# Reshaping a minibinder for ribosomal protein uL13

The target is the archaeal large ribosomal subunit protein uL13.

Target sequence: MVTIIDAEGLLLGRLASNVAKRSLQGEEFAILNAEKAIVSGRRAMVIEHYQTKRARGSVEGGPFFPRRPDHILKRTIRGMLPYKRQRGADAFRNVKVYVGVPFEFQGKEFETIEKAGIDRLNNPRFVTLGEISTKLGSRF

Starting minibinder, 65 residues: PTPDEVALRLLRELREASDDDLDGNWFPAYVFLEVEIGRAKDGEEKRRLERRFEQVLDIFHRKYQ

A model of the two together, with the target as the first chain:
Amino acid sequence: MVTIIDAEGLLLGRLASNVAKRSLQGEEFAILNAEKAIVSGRRAMVIEHYQTKRARGSVEGGPFFPRRPDHILKRTIRGMLPYKRQRGADAFRNVKVYVGVPFEFQGKEFETIEKAGIDRLNNPRFVTLGEISTKLGSRF
Amino acid sequence: PTPDEVALRLLRELREASDDDLDGNWFPAYVFLEVEIGRAKDGEEKRRLERRFEQVLDIFHRKYQ
Repeated sequence: MVTIIDAEGLLLGRLASNVAKRSLQGEEFAILNAEKAIVSGRRAMVIEHYQTKRARGSVEGGPFFPRRPDHILKRTIRGMLPYKRQRGADAFRNVKVYVGVPFEFQGKEFETIEKAGIDRLNNPRFVTLGEISTKLGSRF
Repeated sequence: PTPDEVALRLLRELREASDDDLDGNWFPAYVFLEVEIGRAKDGEEKRRLERRFEQVLDIFHRKYQ
């Protein structure tokens, strides 16, 4: 019924793309351990890009930069969906993202996405969403 | 630099990124544009940013098919 994915060690973009495609087909998701998903690239460069944008958002009172790991991951999935249309909105509602492993999922079997694993990188430089989130001032 | 100038730089970096660096280049571009589109007060600026956003989505879709 609900597909449970462990995000630990999975590349954010590849994970989000897989889930977005499947959610458009009607599949429901619970994505766990969002803080342990990874973003490829040089750590300082990735963090700098996000910190620059966070500062602007918090001053103007407009849309907030996502700071929590689960919000970042869910926002990434939203970006790959036509969520302003009914089809995309329905798919987006089918995806729930969590920090850690909530009680209701403990003891259940989790799926991984083999194509999204860190071993897809030739030169594995990465930073976790938890690390990015902490640098943005989030206490998740 | 203006939001459009930043977006163009991020787009260039994304287009030039290797497959190993794609996520790290795509994510900053995506987040920047989504926020700046929401903050844009000028309709012409908003439409320009939306066009850049579609380009970011197109690149990502093509590479992750």

All structures and binding effects here are computed predictions, not laboratory measurements.

## 1. What does a hydroxyl on Phe32 do?

The first change, F32Y, adds a hydroxyl to a ring in the binder's second helix. The starting design has no reliable placement on the target, so its contacts are unknown. The variant is expected to bind about as well as this parent. Tyr32 rests against the target's Lys53 to no evident benefit, and the change is not kept.

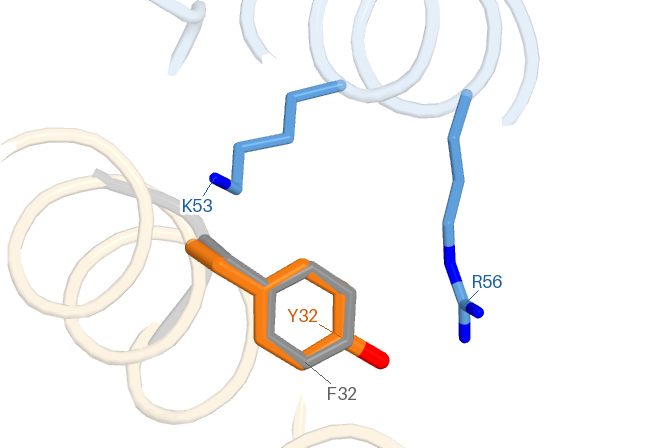
F32Y, with the old side chain in gray, the new one in orange, and target residues Lys53 and Arg56 in blue. In every panel, a dashed line is a polar contact in that particular model; some don't hold up in repeat predictions, and the text doesn't count them.

## 2. Is there a place for two more rings on helix 2?

D23Y trades an acid for tyrosine, while G38F puts phenylalanine where there was no side chain. Neither old residue has known contacts. The result is expected to be a weaker binder than the parent. Its placement remains uncertain, so contacts cannot explain the loss.

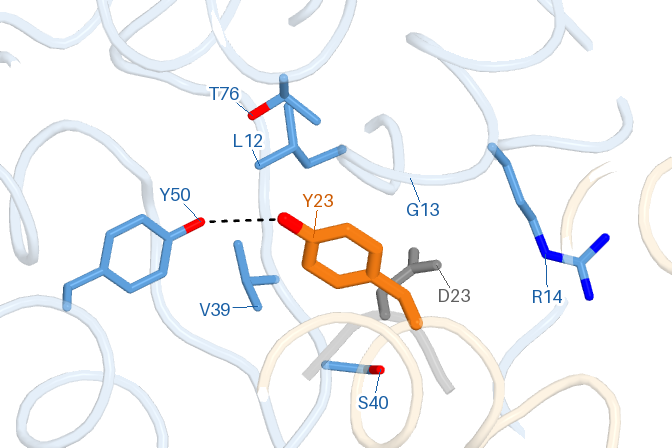
D23Y, with target residues including Leu12, Arg14, Val39 and Tyr50.

## 3. Can a ring stand in for Glu36?

E36F replaces a negative charge on helix 2 with a hydrophobic ring. A weaker binder is predicted, again without a dependable pose. The position may prefer a polar side chain, and Glu36 stays.

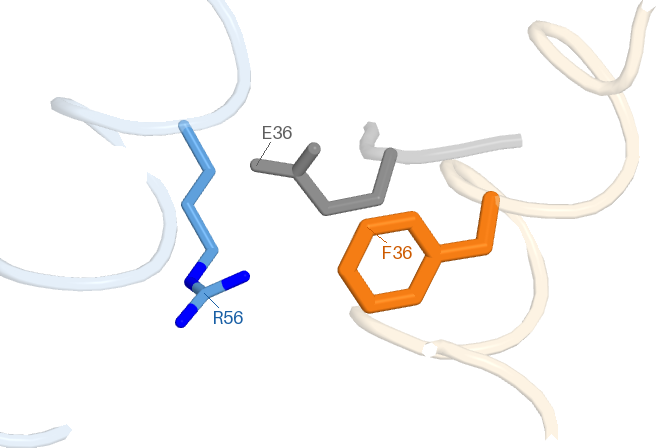
E36F beside the target's Arg56.

## 4. What if Val35 becomes polar?

V35S exchanges a branched hydrophobic residue on helix 2 for a small polar one. Expected binding is essentially unchanged. Neither version settles convincingly on the target, and the parent keeps its valine.

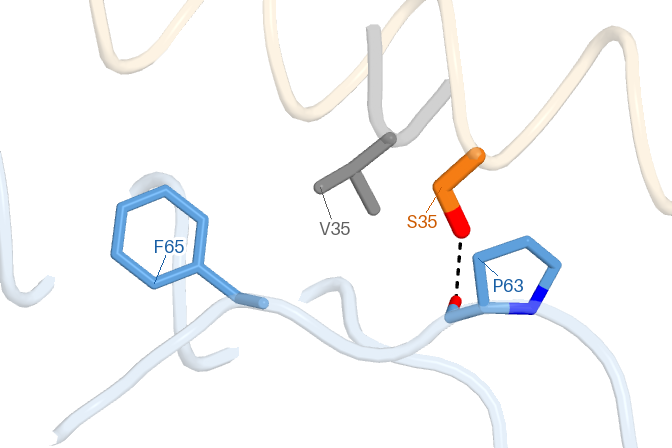
V35S with the target's Pro63 and Phe65.

## 5. How does a larger ring suit position 30?

Y30W swaps a phenol on helix 2 for the broader indole of tryptophan. This design is expected to be neither a stronger nor a weaker binder. The extra aromatic surface produces no clear pose, and Tyr30 remains.

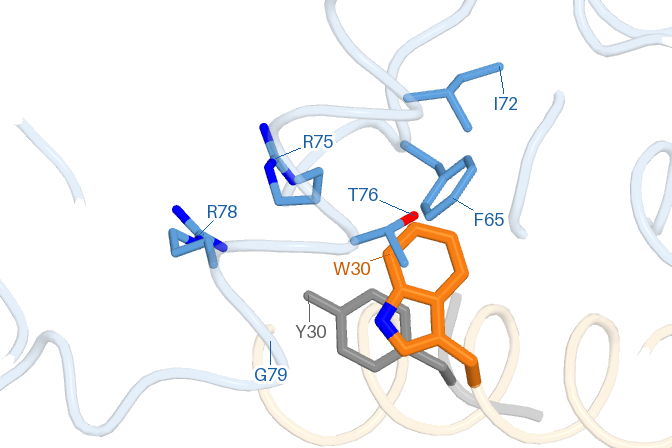
Y30W among target residues including Phe65, Arg75, Thr76 and Gly79.

## 6. What about a charge at 30 and less bulk at 35?

Y30R turns the same tyrosine into arginine, and V35A trims the valine to a methyl group. Together they are expected to make a weaker binder, so both are dropped. Lost hydrophobic surface is a possible cause, but there are no trustworthy contacts to confirm it.

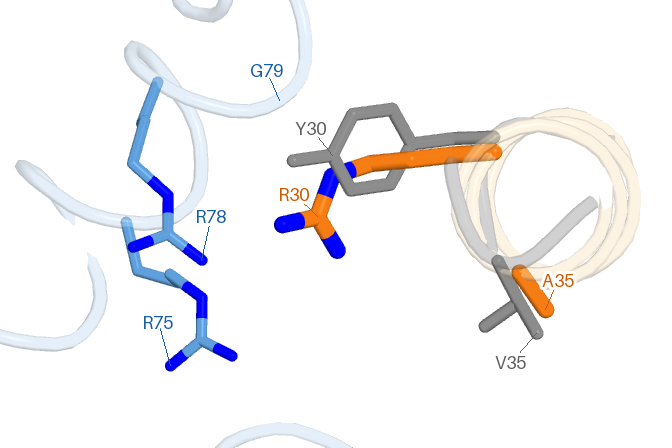
Y30R and V35A near the target's Arg75, Arg78 and Gly79, with the old binder laid onto the new pose.

## 7. How do threonine at 10 and tyrosine at 36 combine?

L10T puts a smaller, more polar residue in helix 1, and E36Y replaces the helix 2 glutamate. The variant is expected to bind more weakly, and its pose is unresolved. Both designs with a ring at 36 have lost ground, although here threonine, a poorer helix former than leucine, could also be responsible.

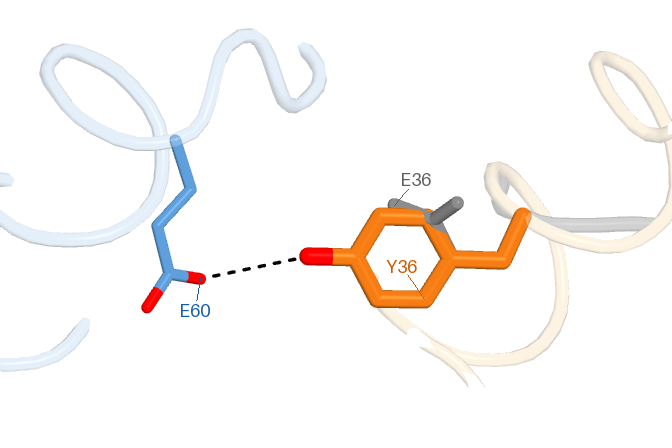
E36Y and the target's Glu60, with the old binder laid onto the new pose.

## 8. What happens when Trp26 shrinks?

The parent is still the starting design, with no defined contacts. W26F reduces an indole on helix 2 to a phenyl ring, and the result is expected to be a stronger binder. A well-defined pose emerges, with Phe26 against the target's Gly13 and Met80. Glycine leaves its backbone exposed and methionine offers a pliable hydrophobic surface, a patch that plausibly fits the smaller ring better. This design becomes the parent.

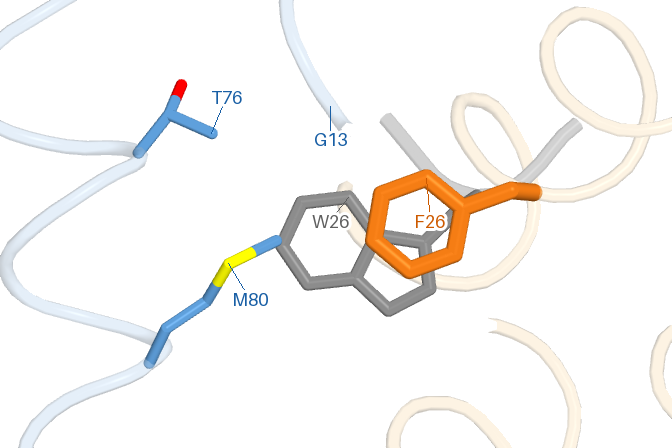
W26F with the target's Gly13, Thr76 and Met80.

## 9. Can threonine and histidine serve at 23 and 27?

D23T and F27H both alter helix 2. In the parent, Asp23 touches the target's Leu11 and forms a salt bridge with its Arg14, while Phe27 lies against target residues Leu12, Val39 and Tyr50. The variant is expected to be a far weaker binder and has no clear pose. Losing the charge pair or putting a polar ring on a hydrophobic patch could each account for that.

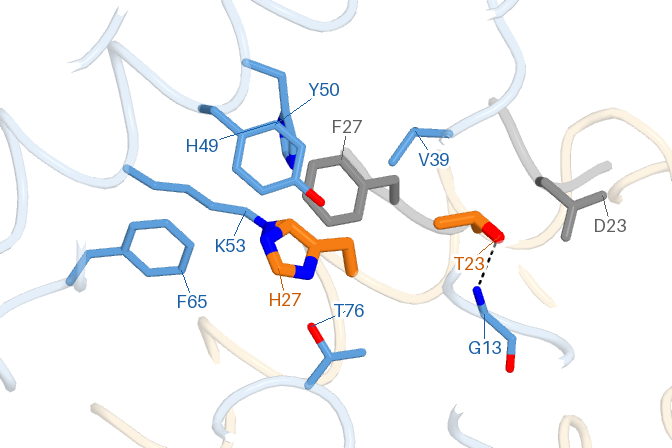
F27H and D23T, with target residues including Gly13, Val39 and Tyr50.

## 10. What does the ring of Phe60 contribute?

F60G removes a helix 3 side chain that leans on the target's Gly13 and Arg14. Predicted binding stays about level, and the parent is retained.

Gly60 makes no consistent contact, and the binder shifts. Its Asp23 leaves the target's Leu11 and Arg14 for Val39 and a hydrogen bond to the Gly13 backbone, while its Asp19 gains a salt bridge with the target's Arg120. These new contacts may offset the losses.

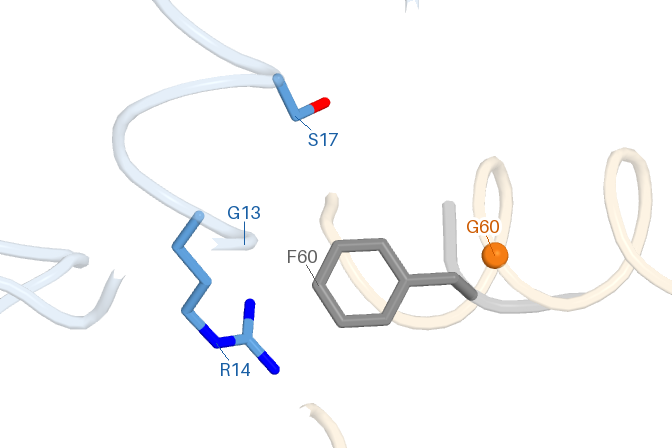
F60G with the target's Gly13, Arg14 and Ser17.

## 11. Can the negative charge move from 23 to 30?

D23Q neutralizes the partner of the target's Arg14. Y30E replaces a ring that sits on the target's Thr76 and Gly79 and hydrogen-bonds to the backbone at Arg75, Thr76 and Gly79. A much weaker binder is expected, with no reliable placement. Glutamine cannot form a salt bridge and glutamate is a poor substitute for a flat ring, so either change may be costly.

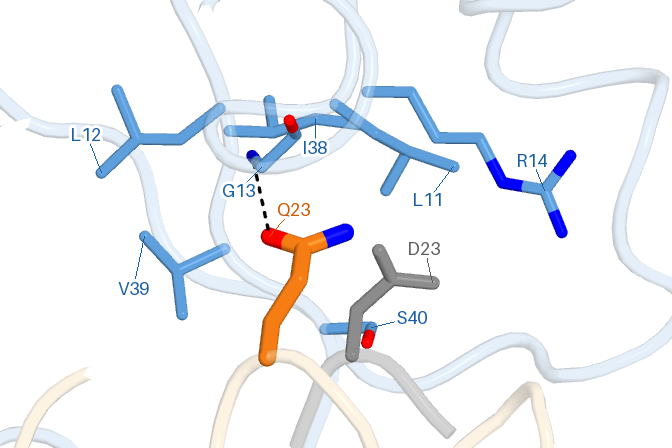
D23Q, with target residues including Leu11, Arg14 and Ser40.

## 12. What follows from histidine at 20 and phenylalanine at 30?

D20H changes a helix 2 aspartate that nestles against the target's loop from Leu121 to Asn123, hydrogen-bonding to the backbone of Asn122 and Asn123. Y30F removes the hydroxyl that bonds to the target's backbone around Thr76. This pair is expected to be a far weaker binder than the parent, and the pose becomes uncertain. Histidine may fit the loop less well than a compact aspartate, but the step does not separate the changes.

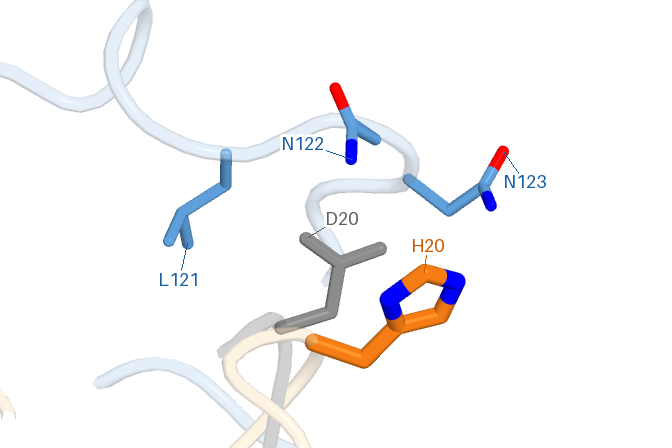
D20H with the target's Leu121, Asn122 and Asn123, the variant laid onto the parent's pose.

## 13. How does a longer acid at 23 pair with leucine at 30?

D23E lengthens the acid facing the target's Arg14, and Y30L replaces the ring over its Thr76 and Gly79. The prediction is for a much weaker binder, with no settled pose. Keeping charge at one site and hydrophobicity at the other is not enough, which suggests that shape matters at one or both.

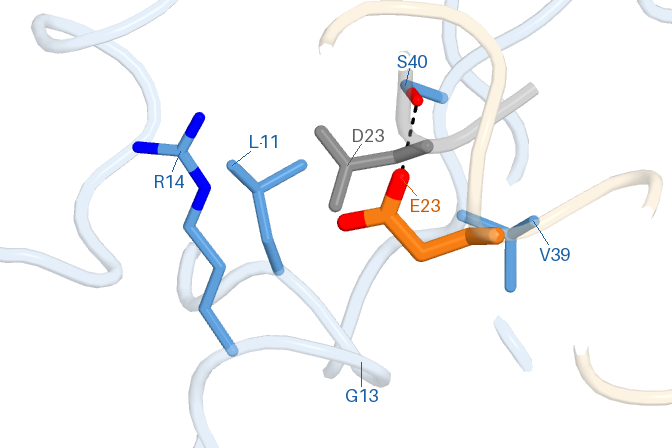
D23E, with target residues including Leu11, Gly13 and Arg14.

## 14. What does proline do at position 34?

E34P replaces a helix 2 glutamate that forms a salt bridge with the target's Arg75. The variant is expected to be a weaker binder and cannot be placed with confidence. Proline removes the charge, but it also lacks the backbone NH that a helix relies on, so it may distort the binding helix.

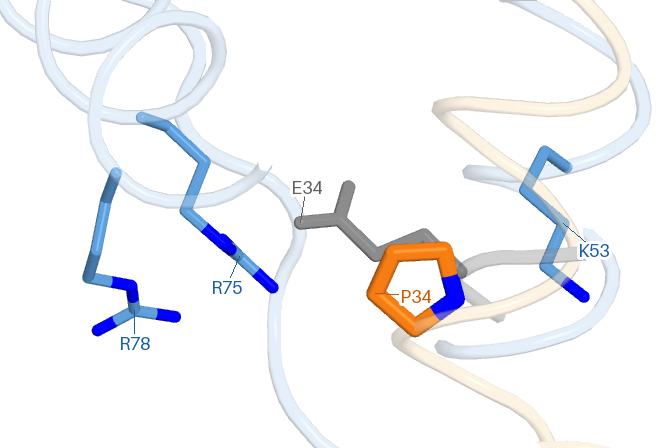
E34P with the target's Lys53, Arg75 and Arg78.

## 15. Can branched side chains replace Phe26 and Phe60?

F26I changes the ring on the target's Gly13 and Met80, and F60T the ring on its Gly13 and Arg14. Binding is expected to be weaker, and no clear pose remains. Since removing Phe60 alone made little difference in step 10, isoleucine at 26 is the likelier cause, though neither change is tested separately.

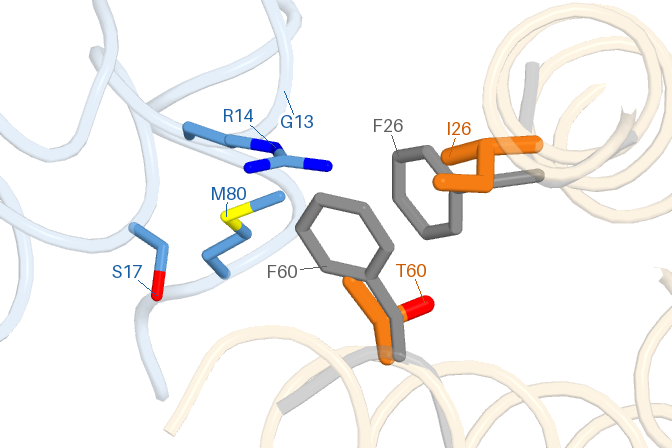
F60T and F26I with the target's Gly13, Arg14, Ser17 and Met80, the variant laid onto the parent's pose.

## 16. What about glutamate at 23 with glycine at 26?

D23E again extends the acid paired with the target's Arg14, while F26G deletes the ring on its Gly13 and Met80. This design is expected to be a far weaker binder, and its placement is unclear. Glycine gives up the packing and tends to loosen helices, but D23E also appeared in the large loss of step 13 and may share the blame.

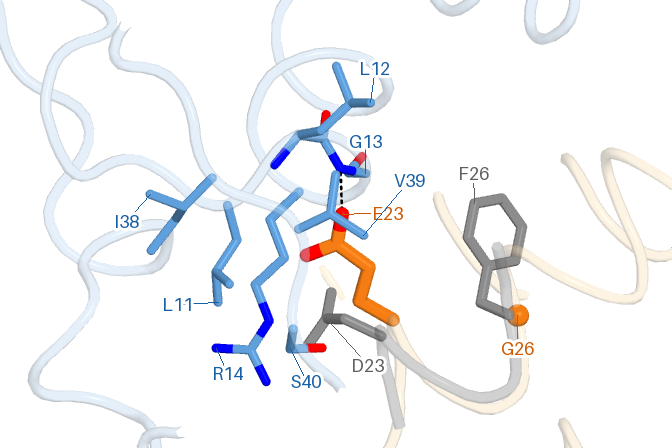
D23E and F26G, with target residues including Leu11, Gly13 and Arg14.

## 17. What comes of tyrosine at 28 and histidine at 53?

The parent still carries only W26F. P28Y replaces a helix 2 proline that touches the target's His49, and F53H a helix 3 ring that rests on its Gly79. The result is expected to be a far stronger binder and becomes the parent.

Tyr28 spreads across the target's Arg43, Val46, Ile47 and Tyr50, whereas His53 only grazes Gly79. As the pose shifts, the binder's Glu13 gains a salt bridge with the target's Arg43, and its Asp21 a hydrogen bond to the Arg42 backbone. Binder Phe27 trades the target's Tyr50 for Ile47, and hydrogen bonds from binder Gly24 and Tyr30 to target Ser40 and Thr76, respectively, are lost. Broader packing and the removal of a helical proline could explain the gain, although a role for F53H cannot be excluded.

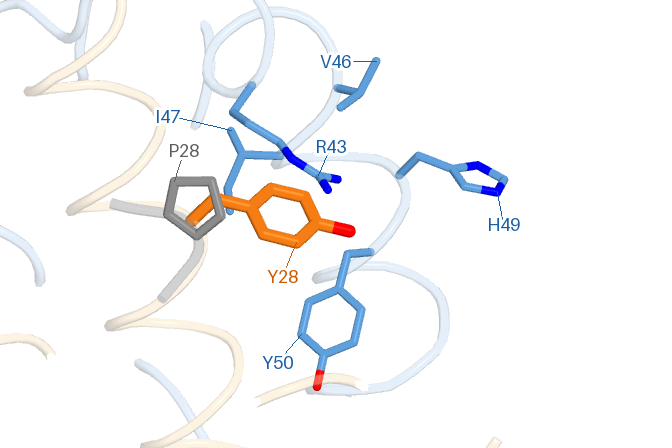
P28Y with the target's Arg43, Val46, Ile47, His49 and Tyr50.

## 18. How does methionine compare with Phe27?

F27M puts a flexible chain in place of the helix 2 ring surrounded by the target's Leu12, Val39, Ile47, Phe65 and Ile72. This single change is expected to give a much weaker binder, so Phe27 stays.

Met27 keeps Leu12 and Val39 and reaches the target's Thr76, but misses the rest of the pocket. The binder shifts, losing the new Glu13 and Asp21 interactions. A broad, rigid ring seems to be needed to fill this site and hold the orientation.

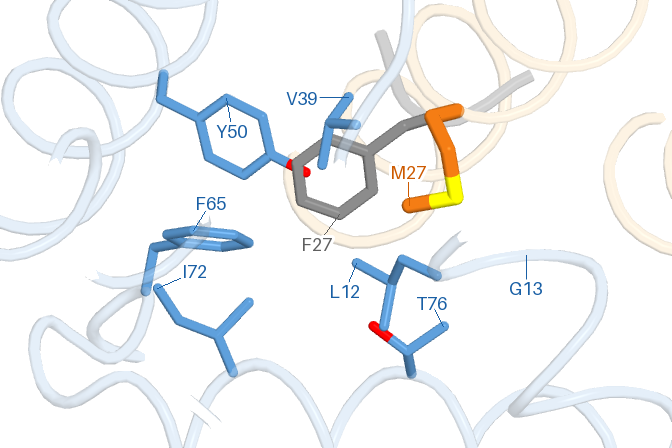
F27M, with target residues including Leu12, Val39, Phe65 and Ile72.

## 19. What if positions 30 and 34 lose their polar groups?

Y30F and E34V lie a turn apart on helix 2. Tyr30 contacts the target's Phe65, Thr76 and Gly79 and hydrogen-bonds to its Arg75 backbone, while Glu34 touches Phe65 and forms a salt bridge with Arg75. A stronger binder is expected, and both changes are kept.

Phe30 retains the ring's packing partners, and Val34 sits against the target's Phe65 and Arg75. The area around Phe65 may favor nonpolar neighbors, since polar groups must shed water to bind there. Y30F also appeared in the large loss of step 12, which points to D20H or the earlier pose as the trouble in that design.

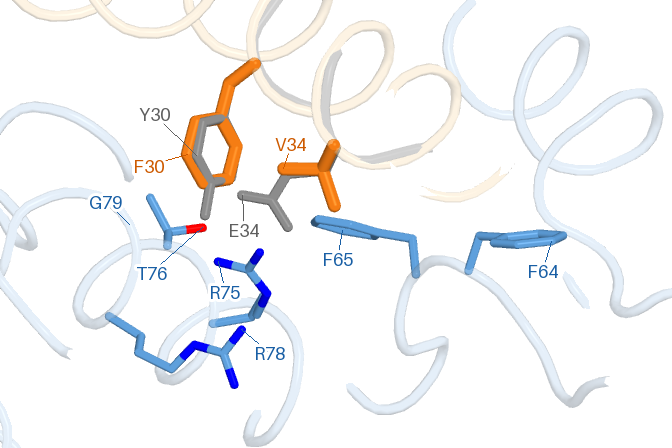
Y30F and E34V, with target residues including Phe65, Arg75, Thr76 and Gly79.

## What does uL13 want from a binder?

The best design carries W26F, P28Y, Y30F, E34V and F53H. It has a confidently modelled interface and is expected to be a far stronger binder than the start.

Final sequence: PTPDEVALRLLRELREASDDDLDGNFFYAFVFLVVEIGRAKDGEEKRRLERRHEQVLDIFHRKYQ

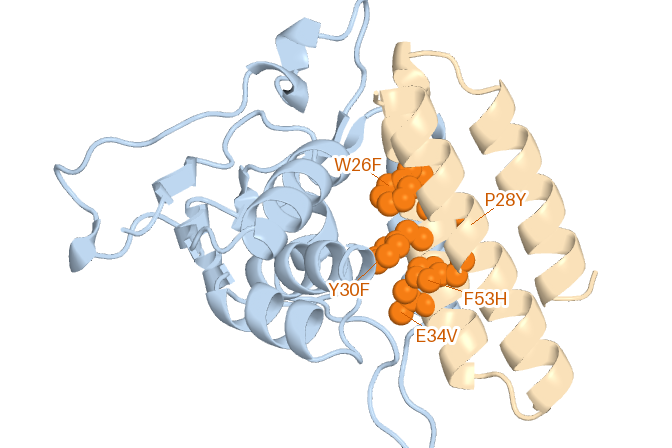
The final complex, with the target in pale blue, the binder in pale orange and the side chains that differ from the start as orange spheres.

The predictions favor an aromatic, hydrophobic face on helix 2. The clearest evidence is for phenylalanine at 26, against the target's Gly13 and Met80, and at 27, in the pocket lined by its Leu12, Val39, Ile47, Phe65 and Ile72. Paired changes support tyrosine at 28, along the target helix from Arg43 to Tyr50, and phenylalanine at 30 with valine at 34, beside the target's Phe65. The binder's Val31 and Val35 extend this face. Helix 3 adds contacts near the target's Arg14, Ser17 and Met80, though its Phe60 appeared dispensable in an earlier parent.

Around this center, the modelled interface favors acids. Binder Glu13, Asp23 and Glu36 pair with target Arg43, Arg14 and Arg54, respectively, while binder Asp20 and Asp21 hydrogen-bond to the target's backbone. Every design that replaced Asp23 is predicted to bind more weakly, but each carried a second change, and its salt bridge was lost without a net penalty in step 10.

The predictions argue against tryptophan or a nonaromatic residue at 26, a flexible or polar substitute at 27, a charge at 30 and proline at 34. Of these warnings, those against Trp26, Met27 and Pro34 are the firmest, because they come from single changes.